Client: The target is a DUF86 domain-containing protein from Aquibium. Its mostly helical site mixes small hydrophobic patches with histidines, serines and charged side chains. How does a minibinder cover the greasy parts while still giving the polar groups partners?

The target sequence is: MSSTKSPVVRLLHIRHDIEAMIASVDGMADQEIVASHIHRRALERSIEIVSEAAKALPDWLRETEPKIPWKDIIGIGNLLRHEYYRIDDTTMLSILRIHLPTLLDAVGRMERRVPGTSA

The starting 72-residue binder is: QTIIREFFKELAEGEGEDEYTAEVLEIFFVLLEDVDIGDPKDVRSLVKFFKAFYPDFSEEDLREFRRAIRSQ

Computed backbone of the complex, before any changes:
């Protein structure tokens, strides 16, 4: 069996990563975030993990959230696996301040659509 | 490095041994290679990421983590 995790598990991992990234910059000014090489490296790795998990979601589930730019989310993970690619300051801040909160909301809706998530 | 790796191995056992846990732990192993333990800003960033991924860990666990970093 080409085993893959269930969609609910992948959504839980995406949620955990997004919440961690948002919490990791809580109370930090934009310039503090982008000036920290430790933060940038951790965020890039975490974004790559989210991208992989998003790529692994079933097509039908991503299609329930058509306003989410899934191609861009999946594409940035592909770029990050290149040794020389780095996310620039403006893009990193947009991800943290705008795109991650938006995706987190979408993940919450997706969780309610997958059997076994509504405890 | 050995003390901090043992800390993360015990953490992984508590979280469950799976691919996702390994991916999260790899973030920290990569950061440990890059962190300048003599630079307080680097150490603060590392600790902040640890707290972000493991918000339920006690203050004792966080002090142990900081101690392990500084004993490098």

Consultant: It begins with its second helix against target residues including H13, R41 and I49, and its third against A20, S24 and H39. Every structure and binding effect discussed here is computed, not measured. Each variant is compared with the template, meaning the best design so far.

Client: What does F49K do in the binder's third helix?

Consultant: It comes out far behind in the prediction. Binder F49 rests against target S24, H39, A42 and L43, whereas the lysine variant cannot be placed reliably. Putting a charge into this partly hydrophobic patch, and losing the ring, is the likely cost.

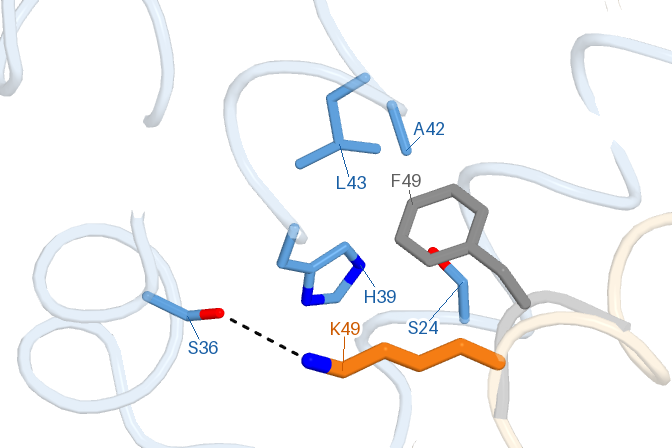
F49K near target S24, H39, A42 and L43, with the old side chain gray, the new one orange and target residues blue. Throughout, dashed lines are the polar contacts of just the one model drawn; the text counts only contacts that most of the models share.

Client: And D42L/K48R, in the same helix?

Consultant: The modelled interface deteriorates sharply. In the template, binder D42 touches target I38, while binder K48 lies along S24, V25, M28 and H39 and hydrogen-bonds to the target's D26 backbone. The variant has no dependable bound arrangement, and I cannot assign the loss to either substitution.

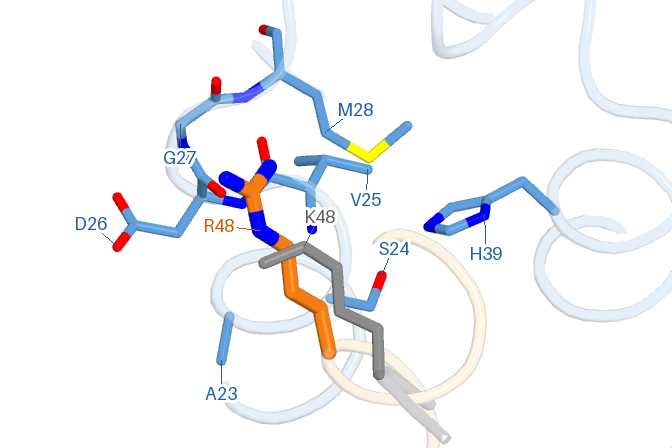
K48R, overlaid on the earlier design's pose, near target S24, V25, D26, M28 and H39.

Client: What about Y20L in the second helix?

Consultant: That falls far behind in the prediction. Binder Y20 contacts target H13, H16, D17 and I49, hydrogen-bonding to H16 and D17. Leucine keeps only the packing against H13 and H16. Binder E23 also ends up near target D17, so repulsion between acids may compound the lost hydrogen bonds.

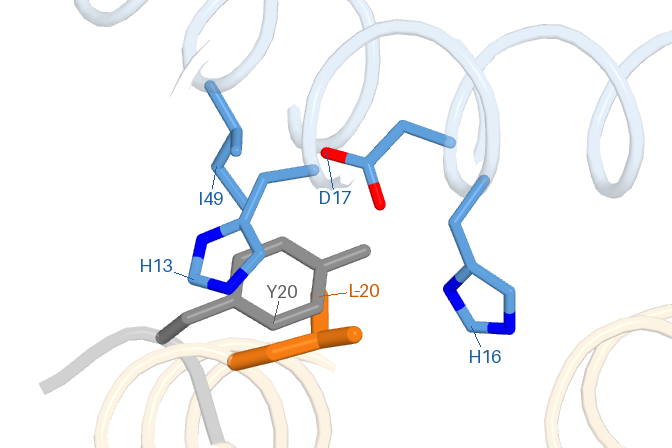
Y20L beside target H13, H16, D17 and I49.

Client: How does V24M/L31R fare, further along that helix?

Consultant: It trails by a wide margin in the prediction. Binder V24 only grazes target D17, but L31 nestles against target I38, R41 and A42. The variant's position is uncertain. An arginine beside target R41 could be repelled, although the larger methionine may also contribute.

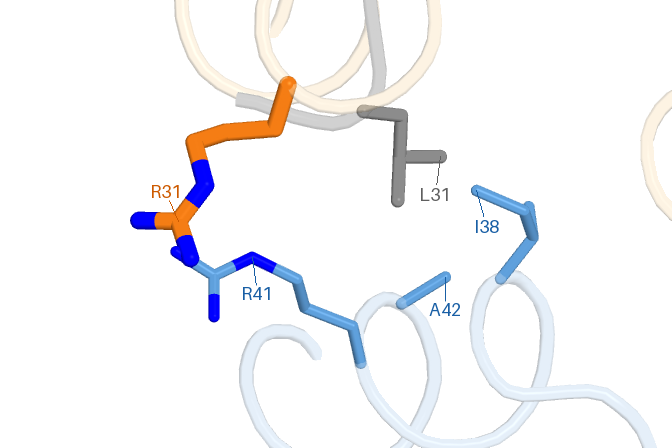
L31R, overlaid on the earlier design's pose, near target I38, R41 and A42.

Client: What happens with I27R/D42E?

Consultant: The prediction is about level, so the template stays. Binder I27, in the second helix, covers target A42, R45 and I49. Arginine keeps I49 and makes a backbone hydrogen bond with R45 and a salt bridge to target E52, while binder E42 still touches I38. Elsewhere, binder E17 and F28 gain contacts and Y20 loses some, so gains and losses may cancel.

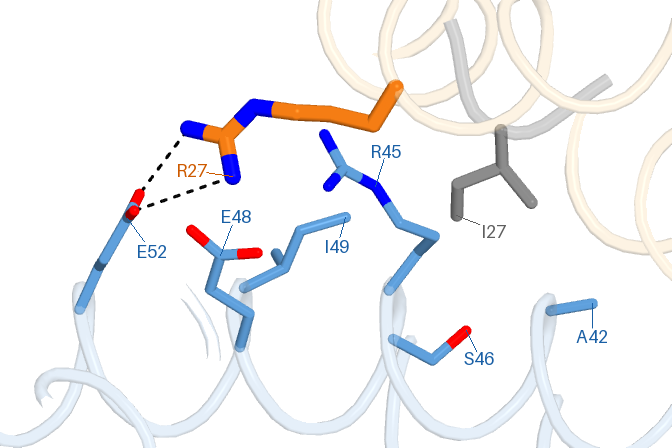
I27R among target A42, R45, I49 and E52.

Client: And D34P/D42N?

Consultant: The modelled interface deteriorates greatly. Binder D34 forms a salt bridge with target R41, and D42 touches target I38, but no trustworthy placement emerges for the variant. Proline removes the charge and may distort the end of the second helix, though its effect is not separated from the asparagine's.

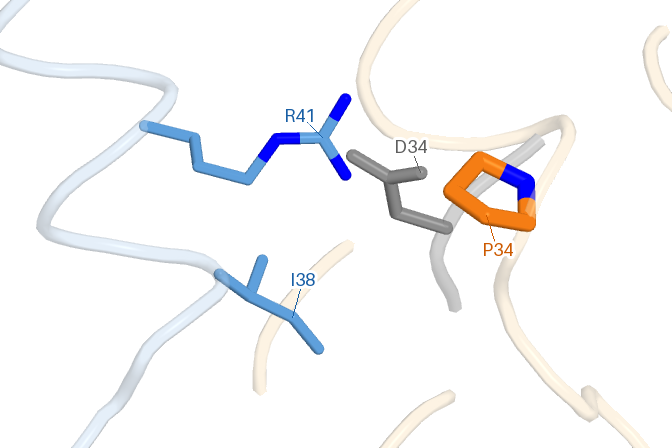
D34P next to target I38 and R41.

Client: What does K48M/F49Y give?

Consultant: A variant far behind in the prediction. Methionine loses the lysine's hydrogen bond to the target's D26 backbone and most of its packing. Binder Y49 hydrogen-bonds to target S46 and the A42 backbone but gives up H39 and L43, and binder Y20 stops resting on H16. The new bonds apparently do not repay those losses.

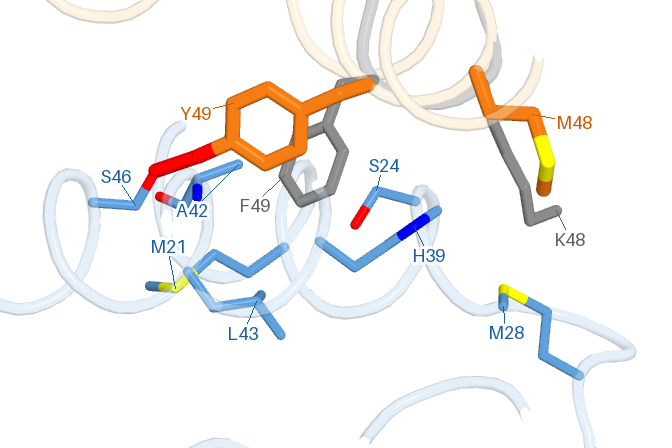
K48M/F49Y near target S24, M28, H39, A42, L43 and S46.

Client: What does F53Y give, in the third helix?

Consultant: It comes out ahead in the prediction and becomes the template. The ring keeps its contacts with target H16, D17 and A20, and the backbone hydrogen bond to H16 remains. The added hydroxyl bonds to target D17 and S46, which probably outweighs binder Y20's lost packing against H16.

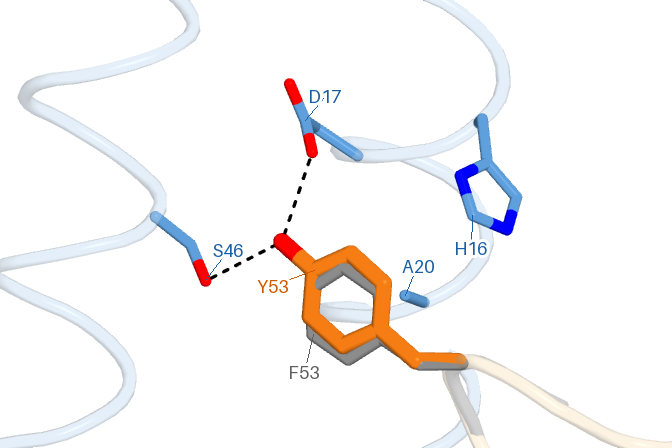
F53Y beside target H16, D17, A20 and S46.

Client: How about E19Y/V30A in the second helix?

Consultant: The modelled interface deteriorates. Binder E19 loses its salt bridge with target K5, and tyrosine finds no lasting partner. Binder V30 leans on target R41, whereas alanine merely brushes R45. Either loss could matter, despite some added contact from binder Y20.

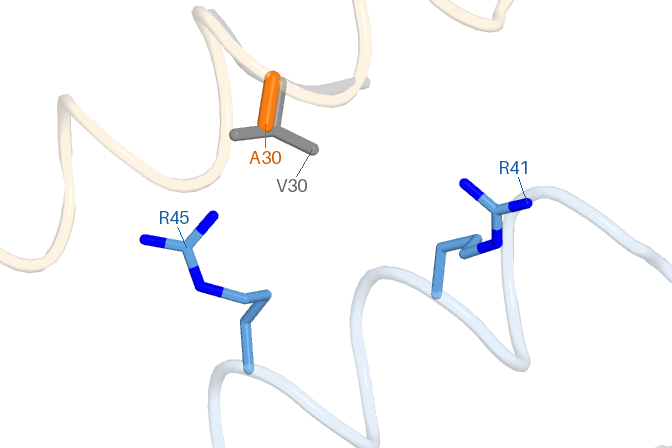
V30A near target R41 and R45.

Client: And E19Y alone?

Consultant: It also comes out behind in the prediction. Tyrosine only skims target K5 and R10, suggesting that an acid suits this positive neighbourhood better than a neutral ring.

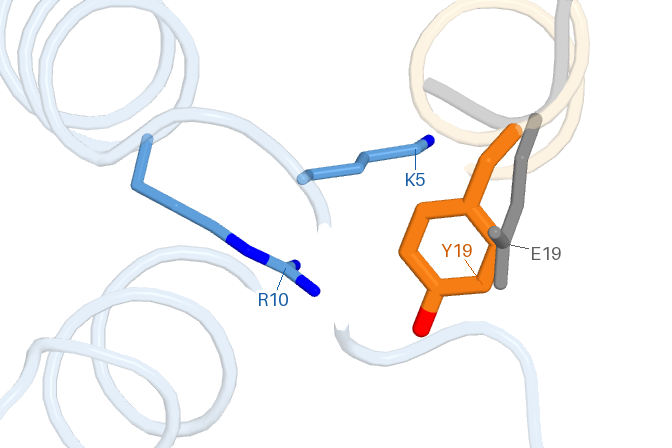
E19Y near target K5 and R10.

Client: What is the result for I3E/E26D?

Consultant: The modelled interface improves, and both substitutions join F53Y in the template. Binder position 3, in the first helix, has no persistent target contact either way. In the second helix, E26 hardly meets target R45, while the shorter aspartate forms a salt bridge with it. Binder F49 loses contact with target H39. The bridge is a plausible reason for the gain, but neither substitution is seen alone.

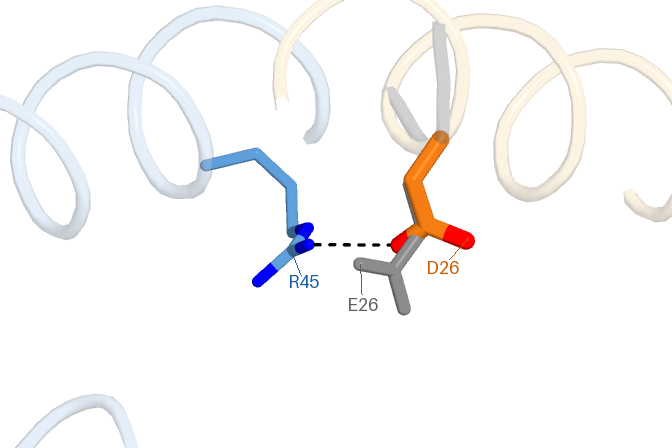
E26D beside target R45.

Client: What about L31V/D34A?

Consultant: This pair lands behind in the prediction. Valine retains target I38 and A42 but loses R41. In this template, binder D34 rests against R41, pairs with its charge and makes a backbone hydrogen bond to target H37; alanine leaves only glancing contact. The looser hold on R41 probably outweighs new contacts from binder I27 and D42.

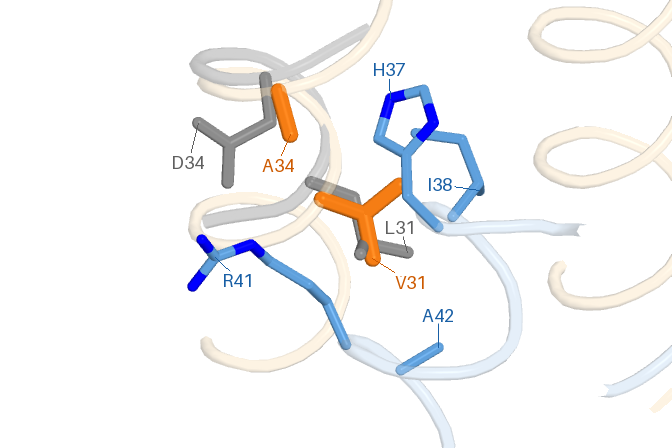
L31V/D34A near target H37, I38, R41 and A42.

Client: And Y20M/L31V?

Consultant: The modelled interface deteriorates. Valine here keeps the leucine's partners, but methionine loses binder Y20's hydrogen bonds to target H16 and D17. Binder Y53 also lets go of D17, and binder E23 sits close to that acid. The disturbance around D17 looks like the main cause.

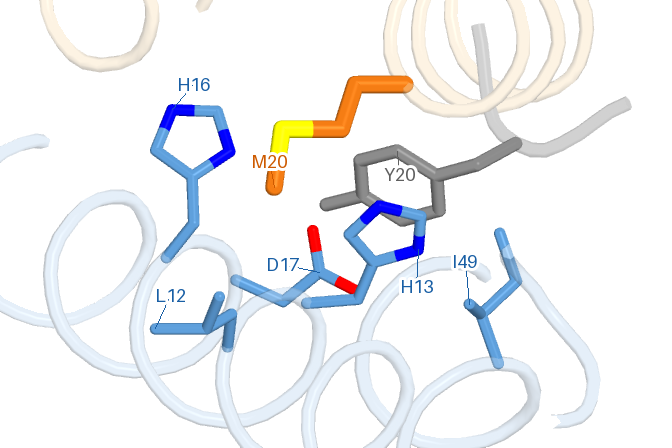
Y20M, from the paired variant, near target H13, H16, D17 and I49.

Client: How does Y20M do by itself?

Consultant: It comes out far behind in the prediction. Methionine again touches target H13 and H16 without hydrogen bonds, and binder E23 again nears D17. Binder Y53 loses D17 and its backbone bond to H16, although binder E19 pairs with target K5. As with leucine, hydrophobic bulk seems a poor replacement for Y20. The contacts do not clearly explain why adding L31V softens the loss.

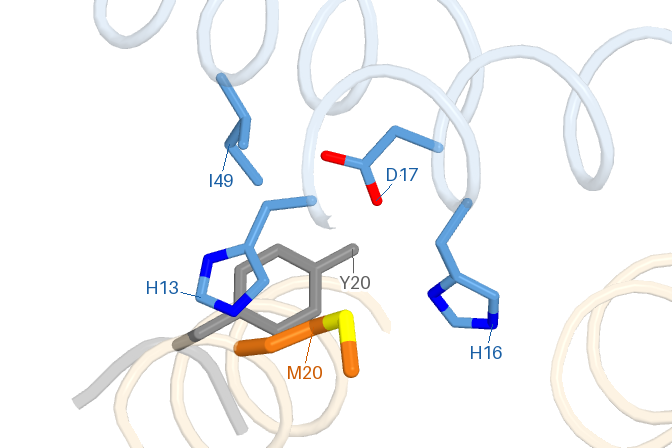
Y20M beside target H13, H16, D17 and I49.

Client: What happens with V30A/L31V?

Consultant: The modelled interface holds about steady, and the template is unchanged. Alanine largely withdraws from target R41, while valine still meets I38, R41 and A42. Binder D26 also loses its bridge to target R45 without an evident net cost, a reason not to treat that bridge as essential.

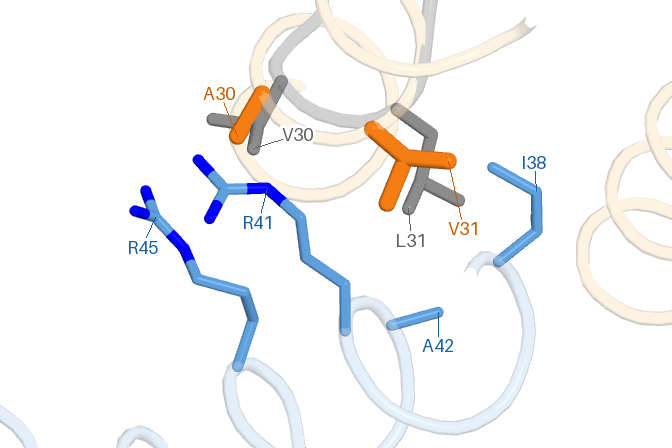
V30A/L31V near target I38, R41, A42 and R45.

Client: And E19Y/D34A?

Consultant: The prediction puts it far behind. Binder E19 has only fleeting contact with target K5 in this template, and tyrosine establishes nothing lasting. Alanine again forfeits the bridge to target R41 and the backbone bond to H37. E19Y is unfavourable alone on an earlier template, so the costs may be adding up.

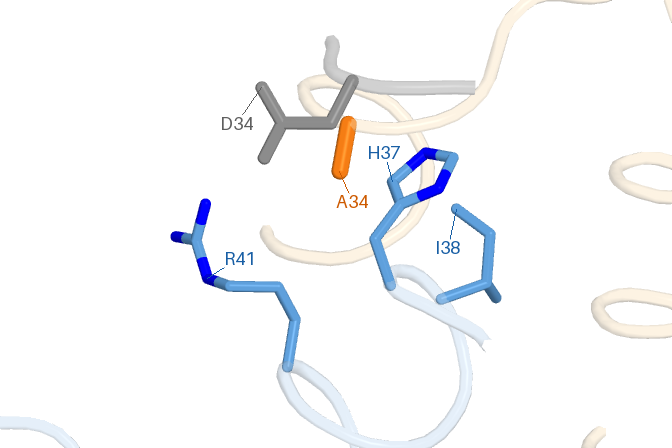
D34A beside target H37, I38 and R41.

Client: How does D34E/Y53F compare?

Consultant: It comes out behind in the prediction. Glutamate preserves the aspartate's interactions with target H37 and R41. Phenylalanine keeps the ring contacts but lacks the hydroxyl that bonds to target D17 and S46. Given the F53Y result, that missing hydroxyl is the likelier cause.

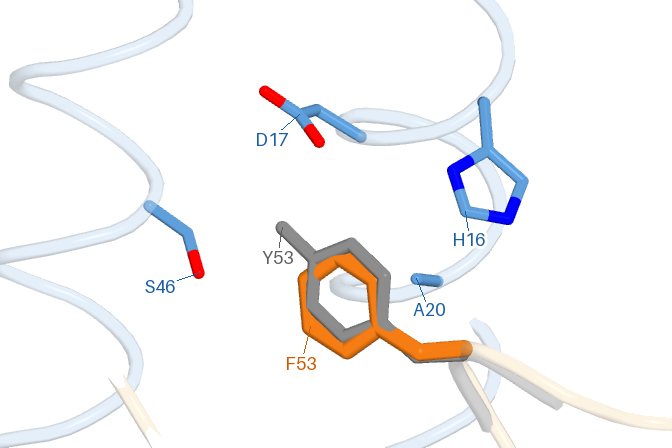
Y53F beside target H16, D17, A20 and S46.

Client: What does F8V do in the first helix?

Consultant: The modelled interface deteriorates. Neither side chain consistently reaches the target, and binder F49 even regains target H39, so the contacts do not explain it. The larger ring may support the binder's own fold.

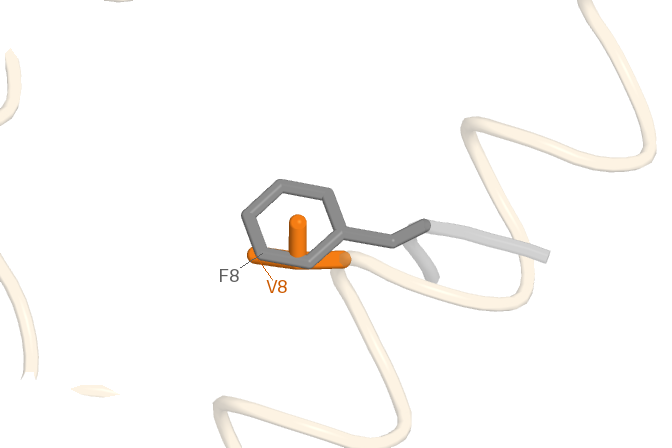
F8V, with no target residue close enough to be drawn.

Client: Which design is best overall?

Consultant: The one carrying I3E/E26D/F53Y. It comes out far ahead of the start in the prediction, with a confidently modelled interface.

Its sequence is: QTEIREFFKELAEGEGEDEYTAEVLDIFFVLLEDVDIGDPKDVRSLVKFFKAYYPDFSEEDLREFRRAIRSQ

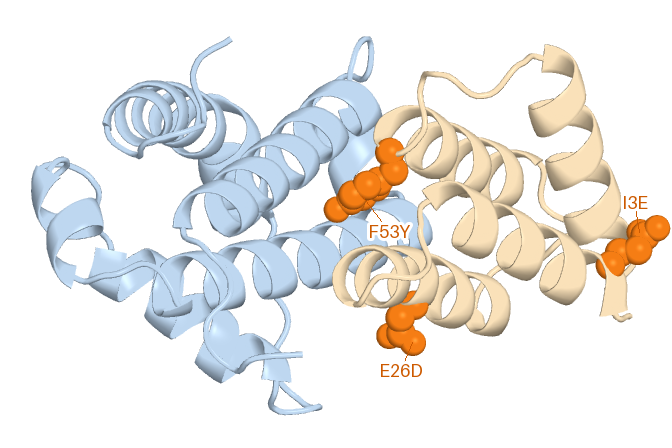
The whole final complex, with the target pale blue, the binder pale orange and the I3E/E26D/F53Y side chains as orange spheres.

Client: So what does this target want from a binder?

Consultant: The predictions favour tyrosines at binder positions 20 and 53, combining ring contact with hydrogen bonds around target H16, D17 and S46. They favour phenylalanine at 49 against target A42 and L43, and a hydrophobic residue at 31 against I38 and A42, where valine can be tolerated. Binder S45, K48 and A52 complete the third helix's contact face, though none is varied alone.

Acids suit the target's arginines: one at binder position 34 for R41 and, less certainly, aspartate at 26 for R45. Binder positions 27 and 30 appear more forgiving.

The predictions argue against leucine or methionine at binder position 20, lysine at 49, tyrosine at 19 and valine at 8. From paired substitutions only, they also discourage arginine at 31, replacing K48 and removing the acid at 34. Overall, they favour keeping the hydrophobic patches covered and adding polar groups where these reach a partner while the side chain keeps its packing.